# Reading a nanobody interface with ribosomal protein bS6

The target is bS6, a protein of the bacterial small ribosomal subunit. The site spans a face of beta strands, nearby loops and a helix.

Target sequence: MSELKDNIRLFETVYIIRPNLDEEGVDKTIEAVEEFMKGQNCEILSTEKKGRKRLAYEVKKMRDGYYVHTVFKAGPEAIAQLKRMMSLSEDVIRELTIAVPKAALEAQA

Starting nanobody: QLQLVESGGGLVQAGGSLRLSCTASGSIFYMGWFRQGPGKEREFVAVITVIFGTTYYVDSVKGRFTISRDNAKNTLYLQMNSLKSEDTAVYYCAAVDDKDDPDNWYWGKGTRVTVSS

A model of the two together, with the target as the first chain:
Amino acid sequence: MSELKDNIRLFETVYIIRPNLDEEGVDKTIEAVEEFMKGQNCEILSTEKKGRKRLAYEVKKMRDGYYVHTVFKAGPEAIAQLKRMMSLSEDVIRELTIAVPKAALEAQA
Amino acid sequence: QLQLVESGGGLVQAGGSLRLSCTASGSIFYMGWFRQGPGKEREFVAVITVIFGTTYYVDSVKGRFTISRDNAKNTLYLQMNSLKSEDTAVYYCAAVDDKDDPDNWYWGKGTRVTVSS
Repeated sequence: MSELKDNIRLFETVYIIRPNLDEEGVDKTIEAVEEFMKGQNCEILSTEKKGRKRLAYEVKKMRDGYYVHTVFKAGPEAIAQLKRMMSLSEDVIRELTIAVPKAALEAQA
Repeated sequence: QLQLVESGGGLVQAGGSLRLSCTASGSIFYMGWFRQGPGKEREFVAVITVIFGTTYYVDSVKGRFTISRDNAKNTLYLQMNSLKSEDTAVYYCAAVDDKDDPDNWYWGKGTRVTVSS
């Protein structure tokens, strides 16, 4: 019986780093988020720097900033902690984290 | 609320191709395809994330089926190539909205695909 595996799901997060950071500041912010995720036992599968984006072409609730997209495996407690960490960060101004349906997790064998 | 309308099903010979379409309304995190073959339970086929574009497939269709989405038209596609008789099923467009449990799927009415030899 593997309780840990029963609680692990695939997640995706997009987070927005405030627009006034330079590339070094963006990279440090990404590193901080990924170090936090590793400390919460998340398994990072990929991180993609989407780059700077502006309001005029996006969904109404999106903002100017540097967009980062990470795909990872995690348990539910790690998600709550990650959302809290990002909400308290001065450099991450918004996040959207969603779980991938369980059927897709099985296809990742 | 969330409404899904499939089209594109039909009869096709083995080895052939077919493209399914699904038009959706509302705010959506995931769209995908499930299928139910004769006497079988509904099974996952493919999913795409609306915001991120990430795709996931069941192993039996990898390399043959391609899921894609036209965000401007809010339309989901499933390109089915190299069809086999075991692909015969009713194919359901499915979606998870941005407010619900990621396992709480909304379903279309389905479109029948029959692959003959």

All structures here are computer models, and the binding outcomes are predicted from them, not measured. Numbering is sequential along each chain and follows no antibody scheme. Residues belong to the binder unless assigned to the target. Each mutant is built on and compared with the baseline, the best design so far.

## The strand face and adjoining loop

Hypothetically, would valine in place of Thr49 make binding worse or better?

Prediction: Worse. Thr49 only grazes the target's Glu12, and with valine the binder cannot be placed reliably. Losing a hydroxyl near a carboxylate may matter in this setting, but so faint a contact is thin evidence. The baseline stands.

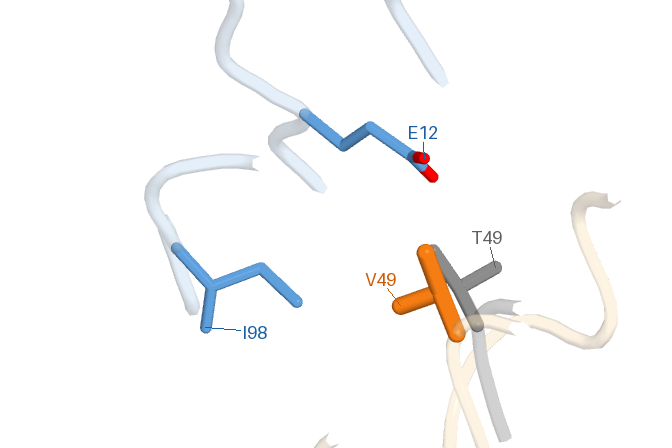
Valine (orange) in place of Thr49 (gray), with target residues Glu12 and Ile98 in blue. Only one of the repeated predictions is pictured each time, with dashes for its possible hydrogen bonds; the text follows the consensus of the predictions, so the two can differ.

In what direction, if any, would tyrosine in place of Phe29 move binding?

Prediction: Upward, and this mutant becomes the baseline. Phe29 rests against the target's Ile98, whereas tyrosine has no lasting partner. Ile51 gains contact with target Tyr57, while Tyr30 loses its packing against target Ala99 and its hydrogen bond to the target's Val100 backbone. These changes do not clearly explain the gain.

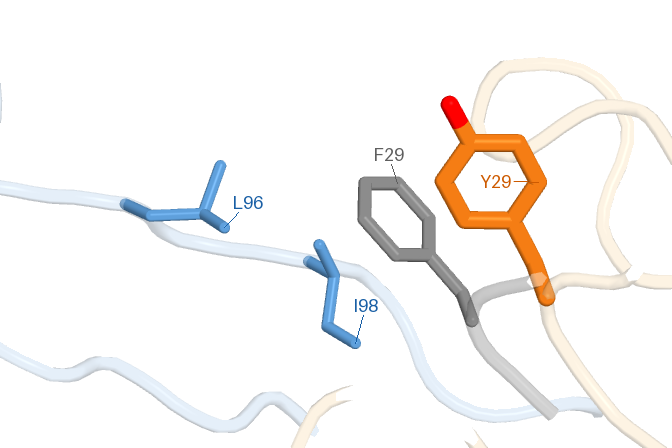
Tyrosine in place of Phe29, with target Leu96 and Ile98.

Would you expect phenylalanine in place of Trp105 to destabilise the complex?

Prediction: No, stability likely stays about the same. Either ring lies against the target's Pro101, suggesting that the smaller aromatic suffices, although Ile51 loses contact with target Tyr57. Tryptophan stays.

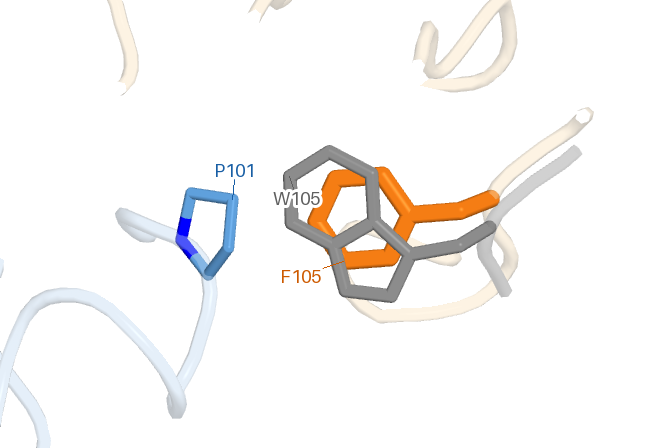
Phenylalanine in place of Trp105, with target Pro101.

Where does alanine in place of Tyr30 belong: stronger binder, weaker binder, or no change?

Prediction: Stronger binder, so alanine is carried forward. Tyrosine touches the target's Ile98, Val100 and Pro101 and hydrogen-bonds to its Ala99 backbone; alanine keeps only Pro101. However, Tyr29 now bonds to that backbone, Thr49 meets target Val100 and Thr54 meets target His69, while some other packing is lost. A small residue may let its neighbours settle more favorably.

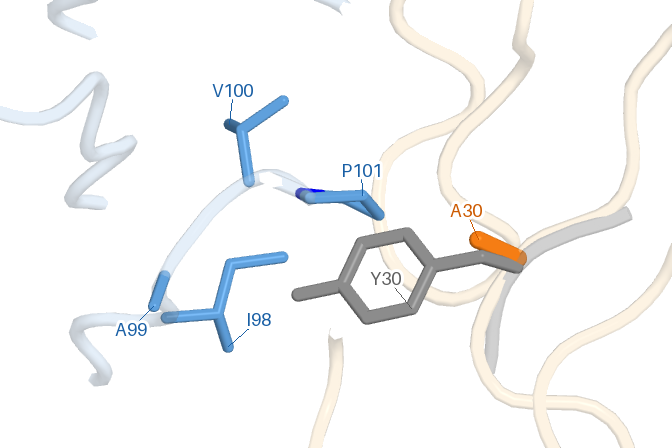
Alanine in place of Tyr30, with target Ile98, Ala99, Val100 and Pro101.

## Around the target's Glu12

Would proline in place of Val47, with tyrosine in place of Phe52, make binding worse or better?

Prediction: Far worse, and neither is kept. In the baseline, Val47 brushes target Ala104, and Phe52 sits against the target's Glu12, Val14, Tyr57, Leu96 and Ile98. The mutant has no dependable bound arrangement. Proline might distort the binder's strand, or the added hydroxyl might suit this largely nonpolar patch poorly.

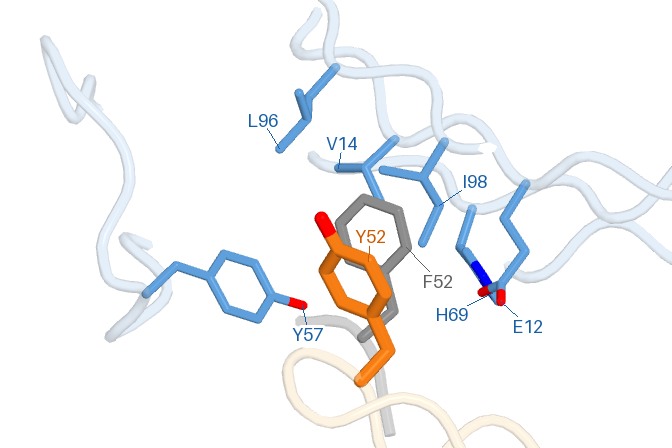
Tyrosine in place of Phe52, overlaid on the baseline pose, with target Glu12, Val14, Leu96 and Ile98.

Which way, if any, would binding move with asparagine in place of Thr49 and glutamine in place of Pro102?

Prediction: Sharply downward, leaving the baseline unchanged. Thr49 hydrogen-bonds to target Glu12 and touches target Val100, while Pro102 skims the target's Arg9, Ala99 and Pro101. The mutant's placement is uncertain. Losing either threonine's fit or proline's rigidity could be responsible.

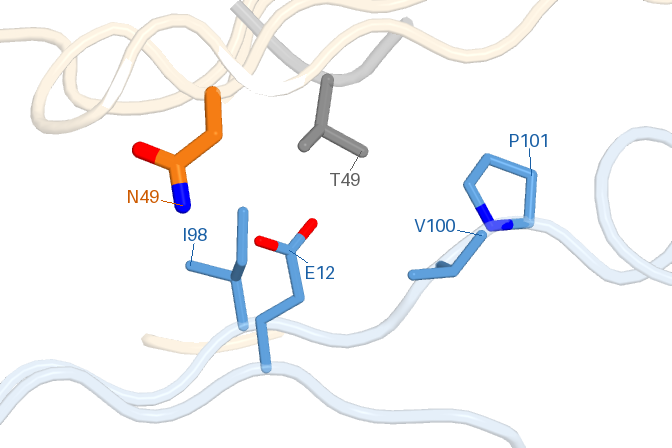
Asparagine in place of Thr49, with target Glu12, Ile98, Val100 and Pro101.

Would you expect aspartate in place of Tyr29, with serine in place of Thr49, to destabilise the complex?

Prediction: Yes, likely severely, so both are dropped. No convincing complex emerges to show whether Tyr29's bond to target Ala99 or Thr49's to target Glu12 is replaced. Aspartate is shorter than tyrosine and charged, and serine lacks threonine's methyl group; either could contribute.

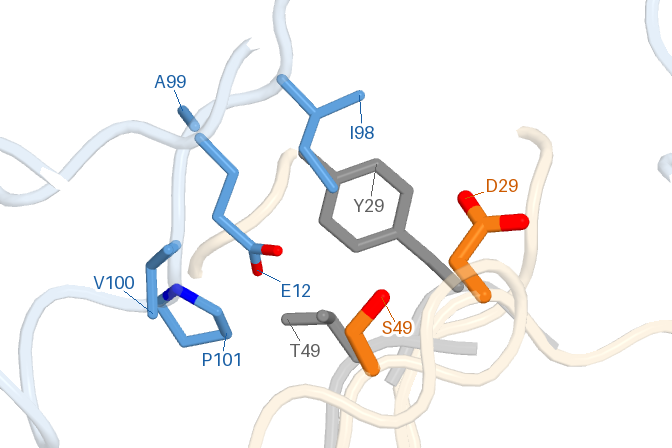
Aspartate in place of Tyr29 and serine in place of Thr49, overlaid on the baseline pose, with target Glu12, Ala99 and Val100.

Which bin fits tryptophan in place of Ile51 plus glutamine in place of Thr54: stronger binder, weaker binder, or no change?

Prediction: Much weaker binder, and the baseline holds. Tryptophan retains isoleucine's contacts with target Leu96 and Ile98, trading the target's Tyr57 for its Val14, Val59 and Met62. Glutamine touches target His69 and Val71 but lacks threonine's hydrogen bonds to target Glu12 and His69. The binder shifts, and Phe52 also leaves that glutamate. Added bulk, lost bonds or both may be responsible.

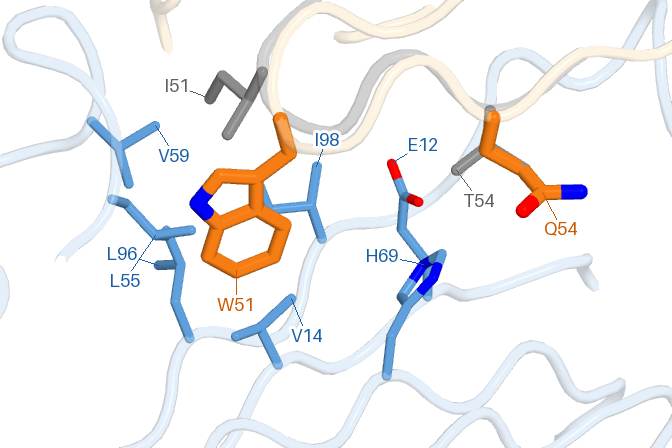
Tryptophan in place of Ile51 and glutamine in place of Thr54, with target Glu12, Val14, Val59, His69 and Leu96.

Hypothetically, would glutamate in place of Ala30, with asparagine in place of Thr54, make binding worse or better?

Prediction: Far worse, so neither is retained. Glutamate still touches target Pro101, but asparagine meets target Glu12 without threonine's hydrogen bonds. Tyr29 also loses its bond to target Ala99. Crowding or charge at position 30 and altered geometry at 54 are both plausible causes.

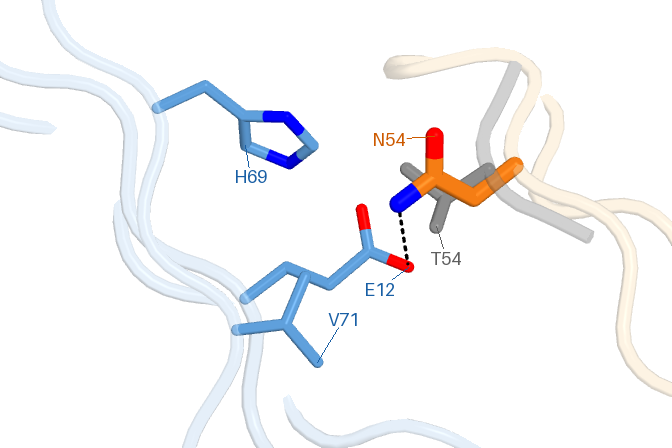
Asparagine in place of Thr54, with target Glu12, His69 and Val71.

In what direction, if any, would valine in place of Thr49, with glutamate in place of Asp97, move binding?

Prediction: Upward, and both enter the baseline. Valine gives up the hydrogen bond to target Glu12 and only brushes the surface; neither acid at position 97 holds a target contact. Tyr29 gains packing against target Ile98, while Thr54 loses its bond to target His69. The contacts offer no clear explanation. Valine alone fares worse in the starting design, so the difference could reflect Glu97, the mutations at 29 and 30, or their combination.

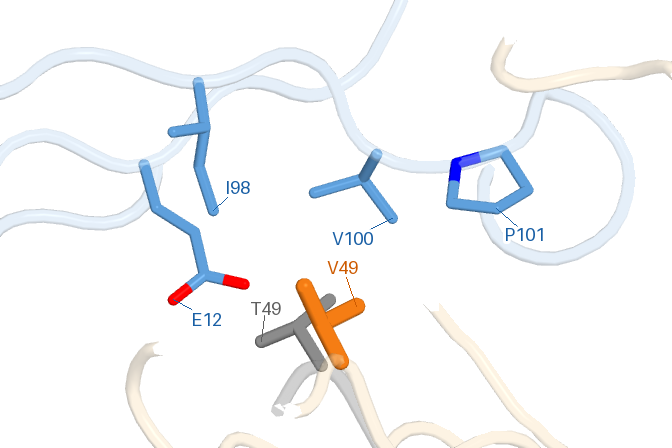
Valine in place of Thr49, with target Glu12, Ile98, Val100 and Pro101.

Would you expect isoleucine in place of Val49 to destabilise the complex?

Prediction: No, stability is likely much the same. Both residues lightly touch the target's Glu12, Ile98, Val100 and Pro101, so the extra carbon seems tolerated but unhelpful. Valine remains.

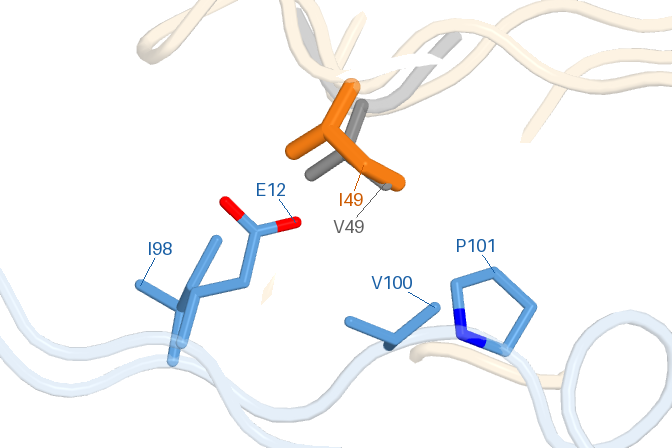
Isoleucine in place of Val49, with target Glu12, Ile98, Val100 and Pro101.

Does glycine in place of Thr54 give a stronger binder, a weaker binder, or no change?

Prediction: Weaker binder, so threonine stays. Threonine hydrogen-bonds to target Glu12 and rests against target His69, whereas glycine scarcely reaches the glutamate. Ile51 also loses target Leu96. Removing a hydroxyl that partners the carboxylate probably contributes.

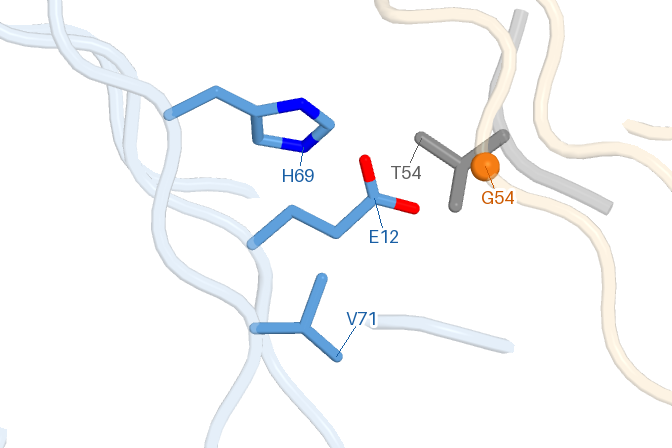
Glycine in place of Thr54, with target Glu12, His69 and Val71.

## The strand edges and the helix

Would methionine in place of Ile51 make binding worse or better?

Prediction: Neither better nor worse. Methionine keeps the contact with target Leu96 and adds target Ile98. Its greater flexibility may offset the extra packing. The baseline keeps isoleucine.

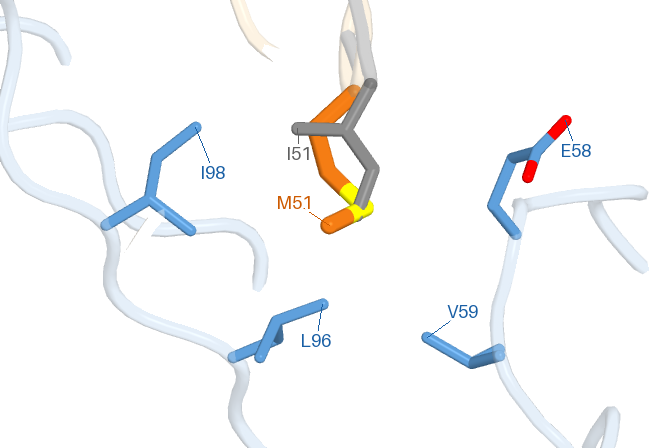
Methionine in place of Ile51, with target Glu58, Val59, Leu96 and Ile98.

Which way, if any, would proline in place of Asp103 move binding?

Prediction: Steeply downward, so aspartate is retained. Asp103 forms a salt bridge with target Arg9 and lies against target Lys102, hydrogen-bonding to its backbone. With proline, no trustworthy placement is found. The missing carboxylate is a likely cause, though proline may also bend the loop.

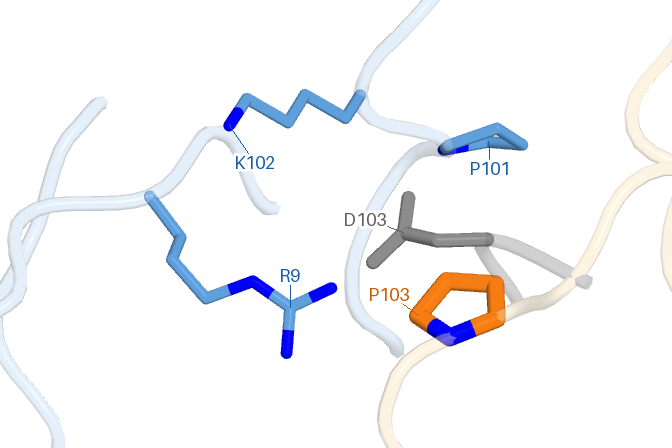
Proline in place of Asp103, with target Arg9, Pro101 and Lys102.

Would you expect isoleucine in place of Thr54, with asparagine in place of Tyr56, to destabilise the complex?

Prediction: Yes, likely greatly, and both are discarded. Each original hydroxyl bonds to target Glu12, and Tyr56 also covers the target's Leu10, Val71, Val100 and Ala104. The mutant's position is unresolved. Losing the hydroxyls and the ring plausibly matters, but their effects cannot be separated.

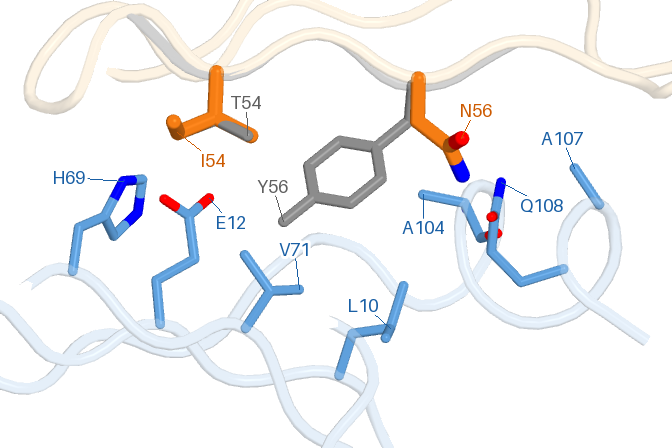
Isoleucine in place of Thr54 and asparagine in place of Tyr56, overlaid on the baseline pose, with target Leu10, Glu12, His69 and Val71.

How would you sort methionine in place of Tyr29 plus leucine in place of Tyr56: stronger binder, weaker binder, or no change?

Prediction: Much weaker binder, so both tyrosines stay. No reliable complex is modelled. Neither new side chain can reproduce the tyrosines' hydroxyl chemistry, which may cost the bonds to target Ala99 and Glu12 along with aromatic packing.

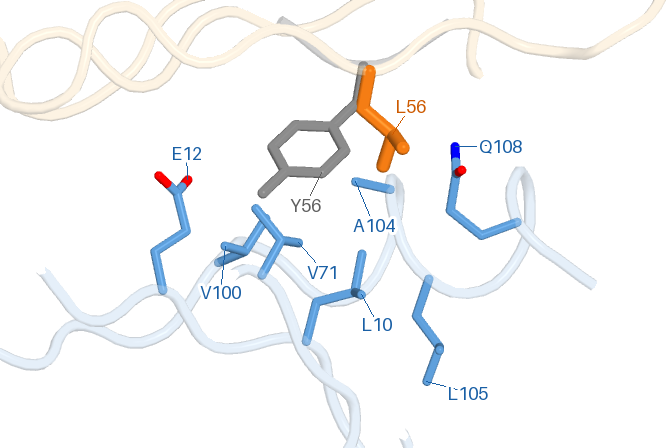
Leucine in place of Tyr56, overlaid on the baseline pose, with target Leu10, Glu12, Val71 and Val100.

Hypothetically, would tryptophan in place of Tyr56 make binding worse or better?

Prediction: Worse, and tyrosine remains. Tryptophan covers the same target residues, Leu10, Val71, Val100 and Ala104, but loses the hydrogen bond to target Glu12. This suggests that the hydroxyl matters beyond the ring's packing.

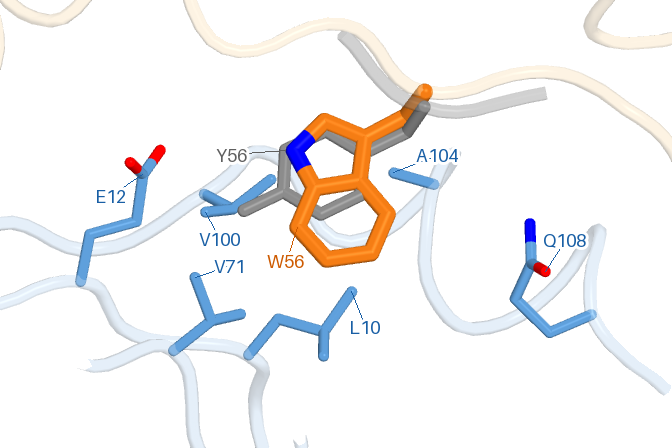
Tryptophan in place of Tyr56, with target Leu10, Glu12, Val71, Val100 and Ala104.

## The whole interface

The best design carries Tyr29, Ala30, Val49 and Glu97. It has a confidently modelled interface and is predicted to bind far better than the start.

Final sequence: QLQLVESGGGLVQAGGSLRLSCTASGSIYAMGWFRQGPGKEREFVAVIVVIFGTTYYVDSVKGRFTISRDNAKNTLYLQMNSLKSEDTAVYYCAAVEDKDDPDNWYWGKGTRVTVSS

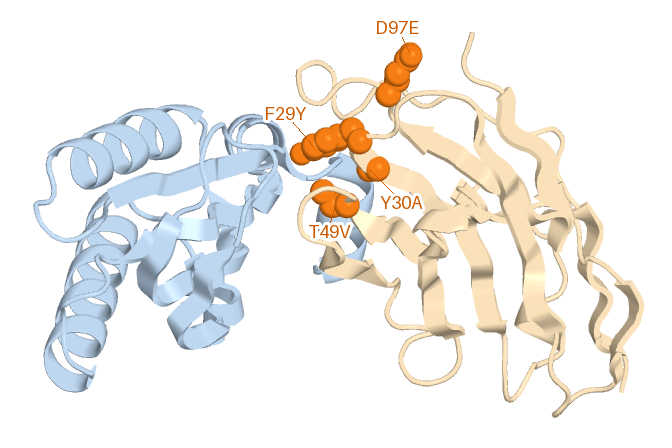
The final complex, with the target pale blue, the binder pale orange and side chains that differ from the start as orange spheres.

The predictions favor hydroxyls directed at the target's Glu12, from Thr54 and Tyr56, amid nonpolar packing. Phe52 and Tyr56 cover the strands, Phe44 lies along the helix, and the acidic Asp103 pairs with target Arg9. They also favor a small residue at 30 beside Tyr29, which then reaches the target's backbone.

Some positions allow a choice: valine or isoleucine at 49 in the final setting, isoleucine or methionine at 51, and tryptophan or phenylalanine at 105. The predictions argue against proline at 103 and against replacements at 54 or 56 that give up the bonds to target Glu12, even when the packing survives.